Mutations in an antibody Fv against a YHS domain-containing protein

The starting design is an antibody Fv that sits across a short helix and a neighbouring strand of its target, a YHS domain-containing protein from Armatimonadota. All structures here are models, and each gain or loss in binding is a computed prediction that no measurement has confirmed.

Target sequence: MQLADYTNDKGEIVCPVMGTIIKDKSKAVGTYDFEGKRYYFCCGGCPELFEADPAKYSDGKALEPETKTDEHDH

Starting design: VH: QVKLVESGGGVVQPGRSLRLSCEASGFSISGKTMHWVRQAPGKGLEWVAVIQGSNDNEYYADSVKGRFTISRDNSKNTVFMQMDSLRAEDTAVYYCHRLELTREDALDYWGQGTLVTVSS VL: DIQMTQSPSTLSASVGDRVTITCRASQFIYFFLAWYQQKPGKAPKLLIYKAINLASGVPSRFSGSGSETHFTLTISSLQPDDVATYYCQEQFSTPRTFGQGTKVEIK

Here is the predicted structure of the unmutated complex.
Amino acid sequence: MQLADYTNDKGEIVCPVMGTIIKDKSKAVGTYDFEGKRYYFCCGGCPELFEADPAKYSDGKALEPETKTDEHDH
Amino acid sequence: QVKLVESGGGVVQPGRSLRLSCEASGFSISGKTMHWVRQAPGKGLEWVAVIQGSNDNEYYADSVKGRFTISRDNSKNTVFMQMDSLRAEDTAVYYCHRLELTREDALDYWGQGTLVTVSS
Amino acid sequence: DIQMTQSPSTLSASVGDRVTITCRASQFIYFFLAWYQQKPGKAPKLLIYKAINLASGVPSRFSGSGSETHFTLTISSLQPDDVATYYCQEQFSTPRTFGQGTKVEIK
Repeated sequence: MQLADYTNDKGEIVCPVMGTIIKDKSKAVGTYDFEGKRYYFCCGGCPELFEADPAKYSDGKALEPETKTDEHDH
Repeated sequence: QVKLVESGGGVVQPGRSLRLSCEASGFSISGKTMHWVRQAPGKGLEWVAVIQGSNDNEYYADSVKGRFTISRDNSKNTVFMQMDSLRAEDTAVYYCHRLELTREDALDYWGQGTLVTVSS
Repeated sequence: DIQMTQSPSTLSASVGDRVTITCRASQFIYFFLAWYQQKPGKAPKLLIYKAINLASGVPSRFSGSGSETHFTLTISSLQPDDVATYYCQEQFSTPRTFGQGTKVEIK
């Protein structure tokens, strides 16, 4: 109970990299603790992206824009 | 400057154990995600295991789950893989791997590999 | 687990040819796709990360394209130094999955 879960404004656990709602945090694919919060991830590559630049993702920037013009997010 | 060096490979009989080490230099492994990847002789690459950054969450390929354990010792800057109940199909070169994806770059580090041979 | 189907298994081409290798994921993996080059007796080397980004020090004749489930590695003008085996790897799931590889040879 020492860390607050990272949530959106509705109190839902969200992946800070992809913005996906994680309804059951026991099924998250990894966690990362940063500045008093526990972050939960929806995908296996998300923790590595977060750990490389936590400040980028920690402020509610849930998705990266495409790094090039032809990348698709959906 | 960044270097990963695997060690601990060898020839063992089925059912025996080995412990692999991956010693890092030029960066600290503390808080960083590290992987093991293997390649059987003449075959393709197979991902084996990961230890994640902050909370040391561990995930394994189905083929090794329950038999292999990834761990780290930050004071030795070393990642380990304990391999129990070894089988012939575990025969491979084992690579330690780190990939760091920043906004502007990718830092890709591989060791040279250590050979594990499991045979009667 | 996500299955990665890579094709062709072997590719023979002449120096200067445009070479295309494809990789298809069994599920959406968005941009979580890397391409690796491996020469005999050596560790793999990253070519492309996040599906389309060229890694530092990799020649500009290499490019990646695609997203979601269909991905392509292109060598615009094949050189002798490009003789190697190429692997895609999805980095979306756990466990991560490599494609089976494509051996590129010169005729």

HC and LC mark residues of the heavy and light chains, numbered sequentially along each chain and not by an antibody scheme.

On the target helix, E48 forms a hydrogen bond with HC H35 and a salt bridge with LC R96, while E51 pairs in the same ways with HC T33 and HC R98. CDR-H2 lies along the target strand from V29 to D33. Aromatic residues of the LC cover a largely nonpolar patch made of target M18, C43, G45 and L49. Each mutant is built on the current lead, initially this design, and compared with it.

The first mutant, L to Y at position 99 of the HC, is predicted to be severely damaging. HC L99, in CDR-H3, only grazes target E48, and with tyrosine there the Fv has no reliable placement on the target. So slight a contact does not explain the loss, though a rigid ring may fit poorly at this point in the loop.

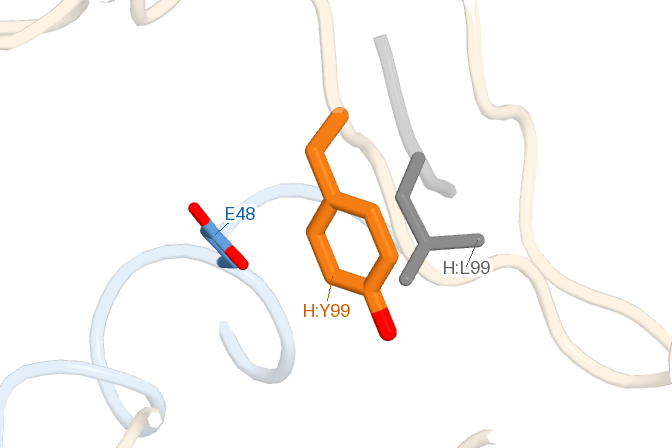
HC L to Y at position 99 near target E48, with the old side chain in gray, the new one in orange and target residues in blue. The close-ups each come from a single predicted structure, whose polar contacts are dashed; the discussion ignores those that don't recur across predictions.

Changing F to L at position 32 of the LC is also predicted to be very damaging. This CDR-L1 phenylalanine rests against target M18, C43, G45 and L49, and the mutant yields no trustworthy complex. Leucine is still hydrophobic, but it probably lacks the broad, flat face needed to span that patch.

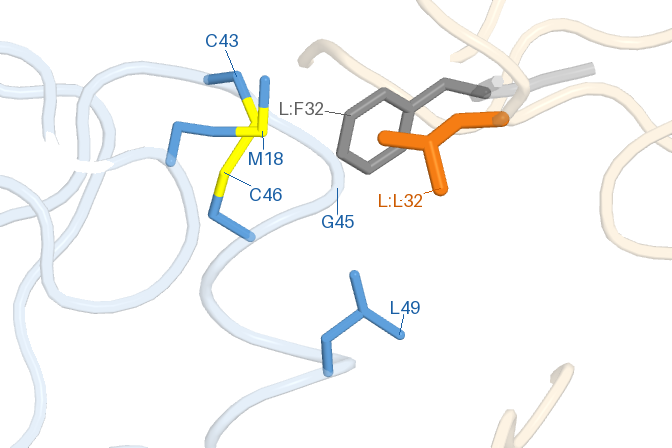
LC F to L at position 32, laid onto the earlier design's pose, with target M18, C43, G45, C46 and L49.

F to V at position 92 of the LC is predicted to do severe damage. LC F92, in CDR-L3, leans on target C43 and makes a backbone-to-backbone hydrogen bond with target G44. The mutant's binding mode is uncertain. Valine has the same backbone groups, but its short, branched side chain may fall short of C43 or shift the loop.

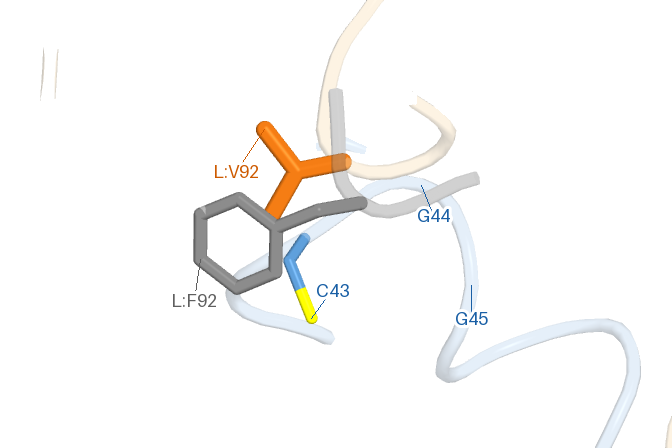
LC F to V at position 92, with target C43, G44 and G45.

Next door, S to D at position 93 of the LC is predicted to be strongly damaging. The serine is only in marginal contact with target G44, and the aspartate mutant cannot be placed with confidence. One possible cause is the cost of putting a negative charge near target backbone carbonyls, but the contacts do not settle it.

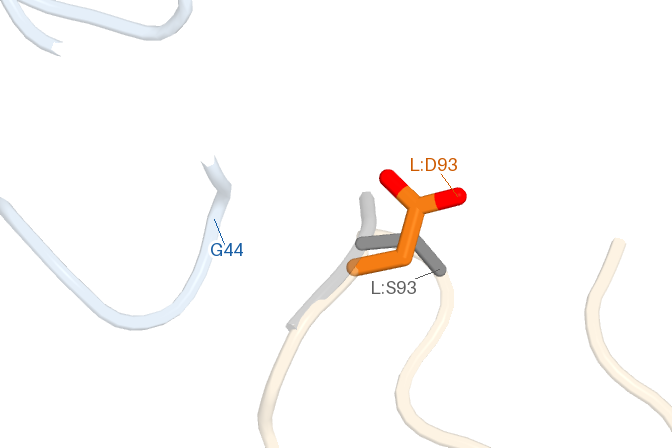
LC S to D at position 93, beside target G44.

For T to R at position 33 of the HC, the prediction is a heavily damaging effect. HC T33, in CDR-H1, lies against target E48 and hydrogen-bonds to target E51 through both backbone and side chain. Arginine might seem a natural partner for these glutamates, yet no dependable complex emerges. The site likely needs a compact polar residue and has no room for a long one.

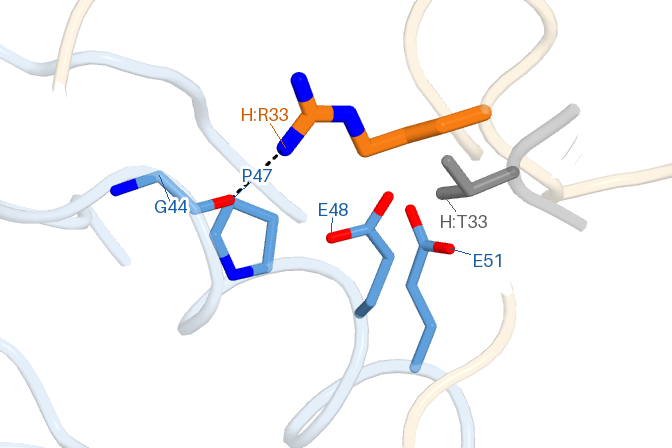
HC T to R at position 33, with target G44, P47, E48 and E51.

The mutation L to F at position 107 of the HC is predicted to be tolerated, with essentially no change in binding. Neither side chain at this CDR-H3 position keeps up any contact with the target. Elsewhere, HC E100 comes to rest on target A52 and HC R103 hydrogen-bonds to the backbone of target L63, without net benefit. The starting design remains the current lead.

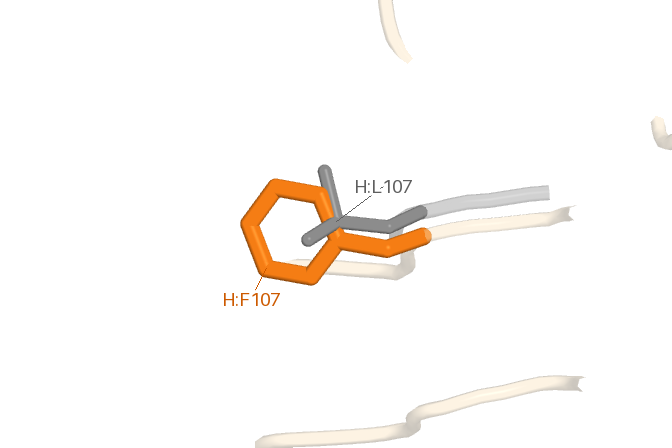
HC L to F at position 107, with no target residue close enough to be drawn.

H to Y at position 35 of the HC is predicted to be damaging, though not drastically so. Like the histidine, the tyrosine hydrogen-bonds to target E48, and it also presses against that residue. The backbone of HC G53 gains a hydrogen bond to target E51. These added contacts do not account for a loss; perhaps the larger ring strains the arrangement around E48. The histidine stays.

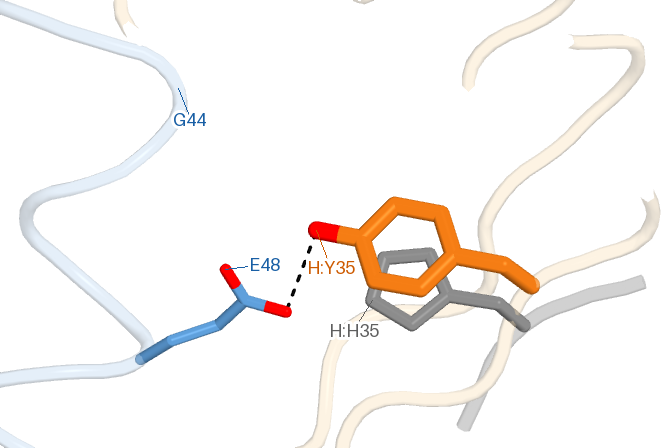
HC H to Y at position 35, with target G44 and E48.

L to Y at position 101 of the HC is predicted to be advantageous. The leucine in CDR-H3 touches target L49, whereas the tyrosine lies across both E48 and L49. Its ring plausibly covers more of the helix, including the nonpolar stem of the glutamate, while its hydroxyl suits the polar surroundings. This mutant becomes the current lead.

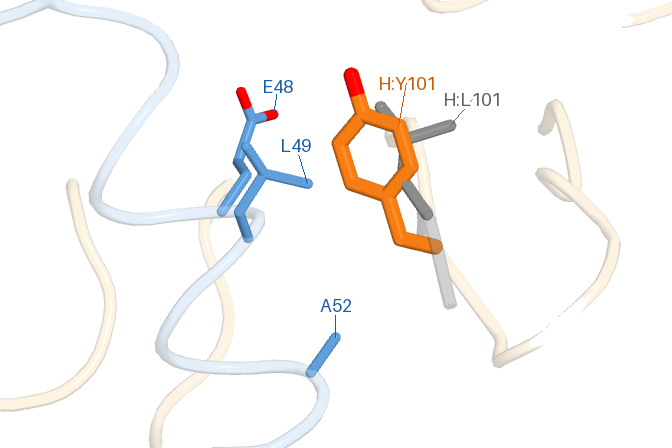
HC L to Y at position 101, with target E48, L49 and A52.

Three HC mutations together, G to S at position 31, R to Y at position 98 and L to F at position 99, are predicted to be severely damaging. In the current lead, HC G31 and L99 merely brush target E51 and E48, respectively, while HC R98 forms a salt bridge with E51. The mutant has no convincing pose. Losing that charge partner and again placing a ring at 99 are both plausible causes, and their effects cannot be separated.

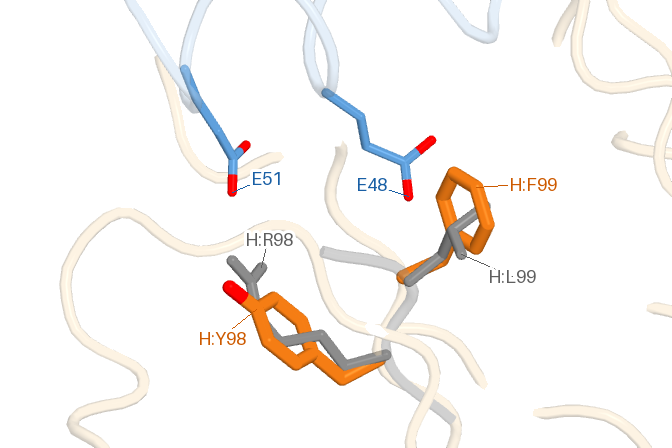
HC R to Y at position 98 and L to F at position 99, laid onto the earlier design's pose, with target E48 and E51.

Binding is predicted to stay about level with N to R at position 55 of the HC, a tolerated mutation. The CDR-H2 asparagine hydrogen-bonds to target T31 and D33. Arginine gives up those bonds and lies against target R38, bringing like charges together. The contacts do not show why this costs so little, although water could screen the charges if the site is exposed. The current lead keeps N55.

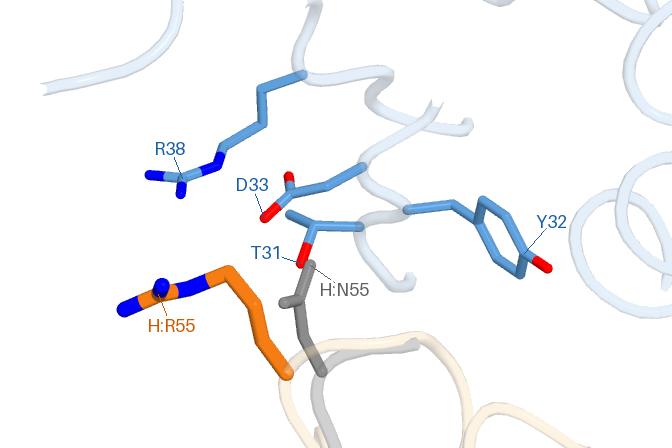
HC N to R at position 55, with target T31, Y32, D33 and R38.

A mutant combining G to E at position 31, N to D at position 57 and Y to R at position 101, all in the HC, is predicted to be very damaging. HC E31 makes only glancing contact with target Y32 and E51. HC D57 keeps the asparagine's contacts with target G30 and T31 and adds a hydrogen bond to the T31 backbone. HC R101 forms a salt bridge with target E48 but loses the tyrosine's packing on E48 and L49, and HC R103 sits near the like-charged target K56. Lost nonpolar cover or charge repulsion could be responsible, but no single mutation can be blamed.

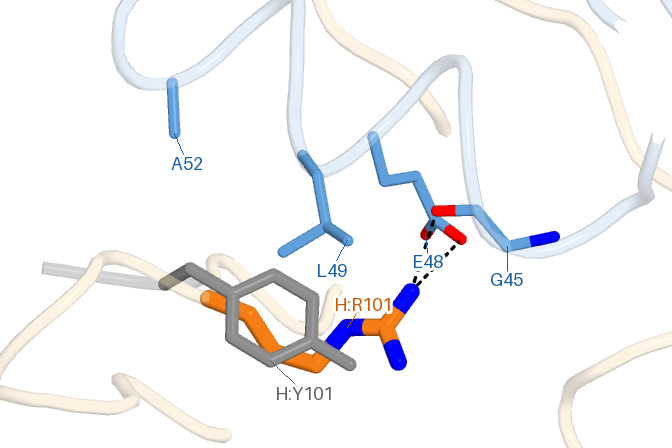
HC Y to R at position 101, with target G45, E48, L49 and A52.

Another HC combination, Y to L at position 59, L to H at position 99 and Y to F at position 101, is predicted to be strongly damaging. HC Y59 lies over target V29 and G30 and hydrogen-bonds to the backbone of A28 and G30, which a leucine side chain cannot do. The mutant also puts a ring at 99 and removes the hydroxyl at 101. With no reliable complex to inspect, any of these could contribute.

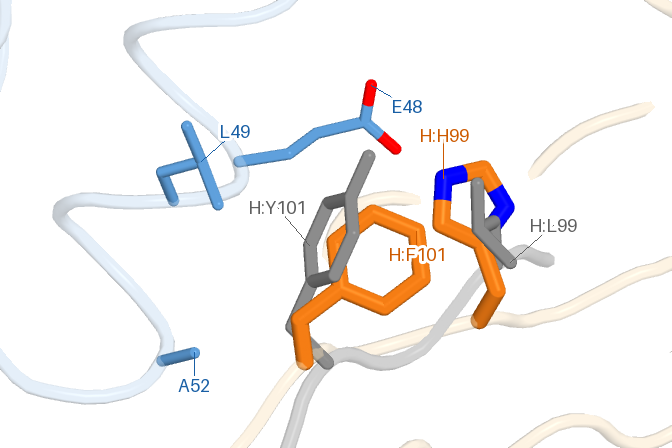
HC Y to F at position 101 and L to H at position 99, with target E48, L49 and A52.

On its own, G to N at position 31 of the HC is predicted to be advantageous. Both residues make only faint contact with target E51, so the contacts leave the gain unexplained. Asparagine may steady CDR-H1, which glycine leaves flexible, or offer some surface to nearby target Y32. Serine and glutamate appeared here only alongside other mutations, so they give no clean comparison. HC N31 joins HC Y101 in the current lead.

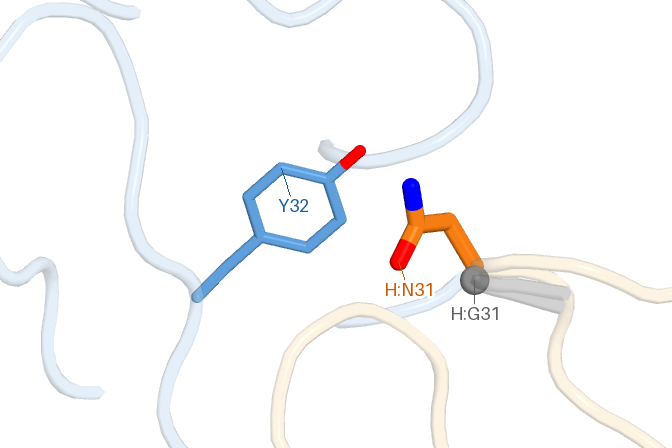
HC G to N at position 31, near target Y32.

F to Y at position 32 of the LC is predicted to be severely damaging. The phenylalanine covers target M18, C43, G45 and L49, and adding a hydroxyl leaves the Fv without a credible placement. That polar tip may clash or become buried without a hydrogen-bond partner. Together with the leucine mutant, this suggests that the site needs a broad ring and a nonpolar far end.

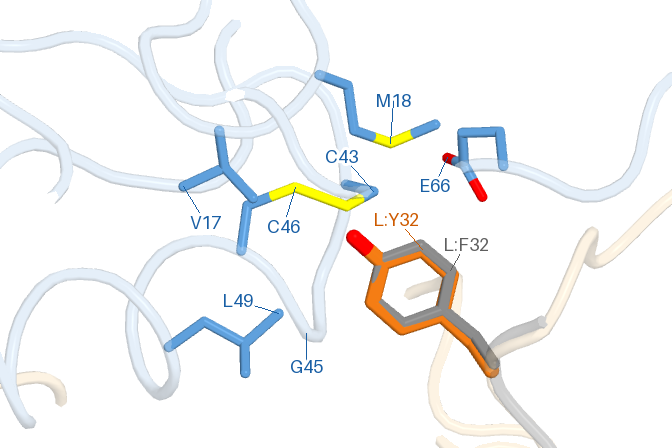
LC F to Y at position 32, with target V17, M18, C43, G45, C46, L49 and E66.

L to R at position 99 of the HC is predicted to be tolerated, leaving binding much the same. Arginine settles against target E48 more closely than leucine but forms no salt bridge, and LC F31 loses its contact with target L49. Since arginine fits where every ring-bearing mutant fares badly, flexibility may matter more than length here. The current lead is unchanged.

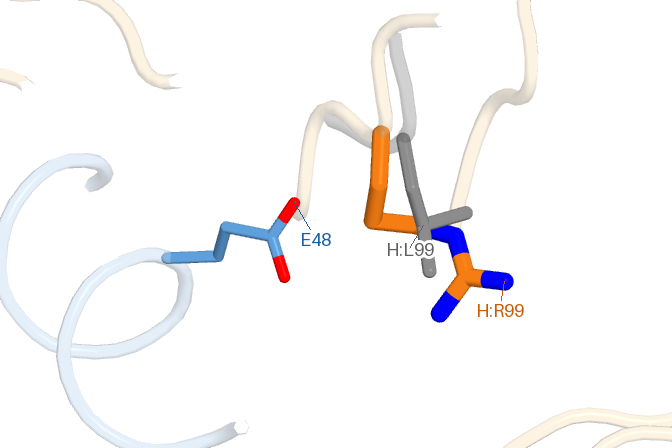
HC L to R at position 99, beside target E48.

Combining S to T at position 54 and N to D at position 57 of the HC with F to W at position 32 of the LC is predicted to be advantageous. HC T54, like the serine, rests on target Y32 and hydrogen-bonds to the backbone of target D33. HC D57 keeps the current lead's contacts with target G30 and T31. LC W32 retains the phenylalanine's contacts and also reaches target C46, which fits a preference for a broad, mostly nonpolar ring. Elsewhere, HC N55 gains a hydrogen bond to target R38 and LC T94 meets target V29, while LC F31 leaves target L49. No one mutation can take the credit, and all three are carried forward.

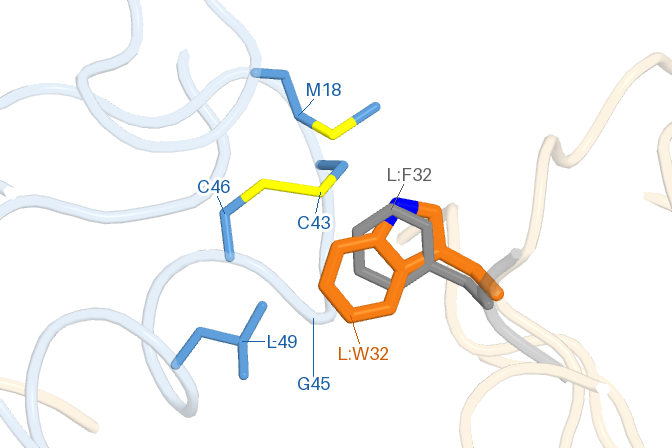
LC F to W at position 32, with target M18, C43, G45, C46 and L49.

This mutant is the best design overall, with a confidently modelled interface and predicted binding far better than at the start. It carries HC N31, T54, D57 and Y101 and LC W32.

Final design: VH: QVKLVESGGGVVQPGRSLRLSCEASGFSISNKTMHWVRQAPGKGLEWVAVIQGTNDDEYYADSVKGRFTISRDNSKNTVFMQMDSLRAEDTAVYYCHRLEYTREDALDYWGQGTLVTVSS VL: DIQMTQSPSTLSASVGDRVTITCRASQFIYFWLAWYQQKPGKAPKLLIYKAINLASGVPSRFSGSGSETHFTLTISSLQPDDVATYYCQEQFSTPRTFGQGTKVEIK

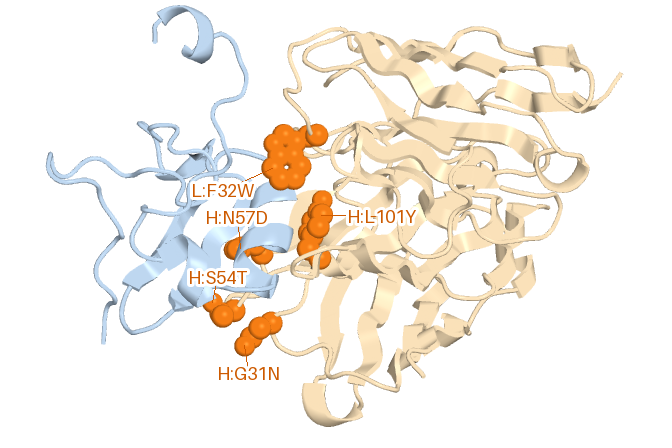
The whole final complex, with the target in pale blue, the binder in pale orange and side chains that differ from the start as orange spheres.

The predictions favor a binder that gives target E48 and E51 well-fitted polar partners: compact HC T33 and H35, with salt bridges from HC R98 and LC R96. They favor aromatic cover for the nonpolar surface, with tryptophan or phenylalanine at LC 32 over the patch around target M18, phenylalanine at LC 92 on target C43, and tyrosine at HC 101 across target E48 and L49. Along the target strand, the best model uses small hydrogen-bonding residues at HC 54, 55 and 57 and tyrosine at HC 59, although position 55 also accepts arginine. Asparagine is preferred to glycine at HC 31 and rests on target Y32 in the final model.

The predictions argue against arginine at HC 33, tyrosine at HC 35, rings at HC 99, leucine or tyrosine at LC 32, valine at LC 92 and aspartate at LC 93. Although the target helix is acidic, no mutant that adds an arginine near it is predicted to bind better, so fit appears to count for more than extra positive charge.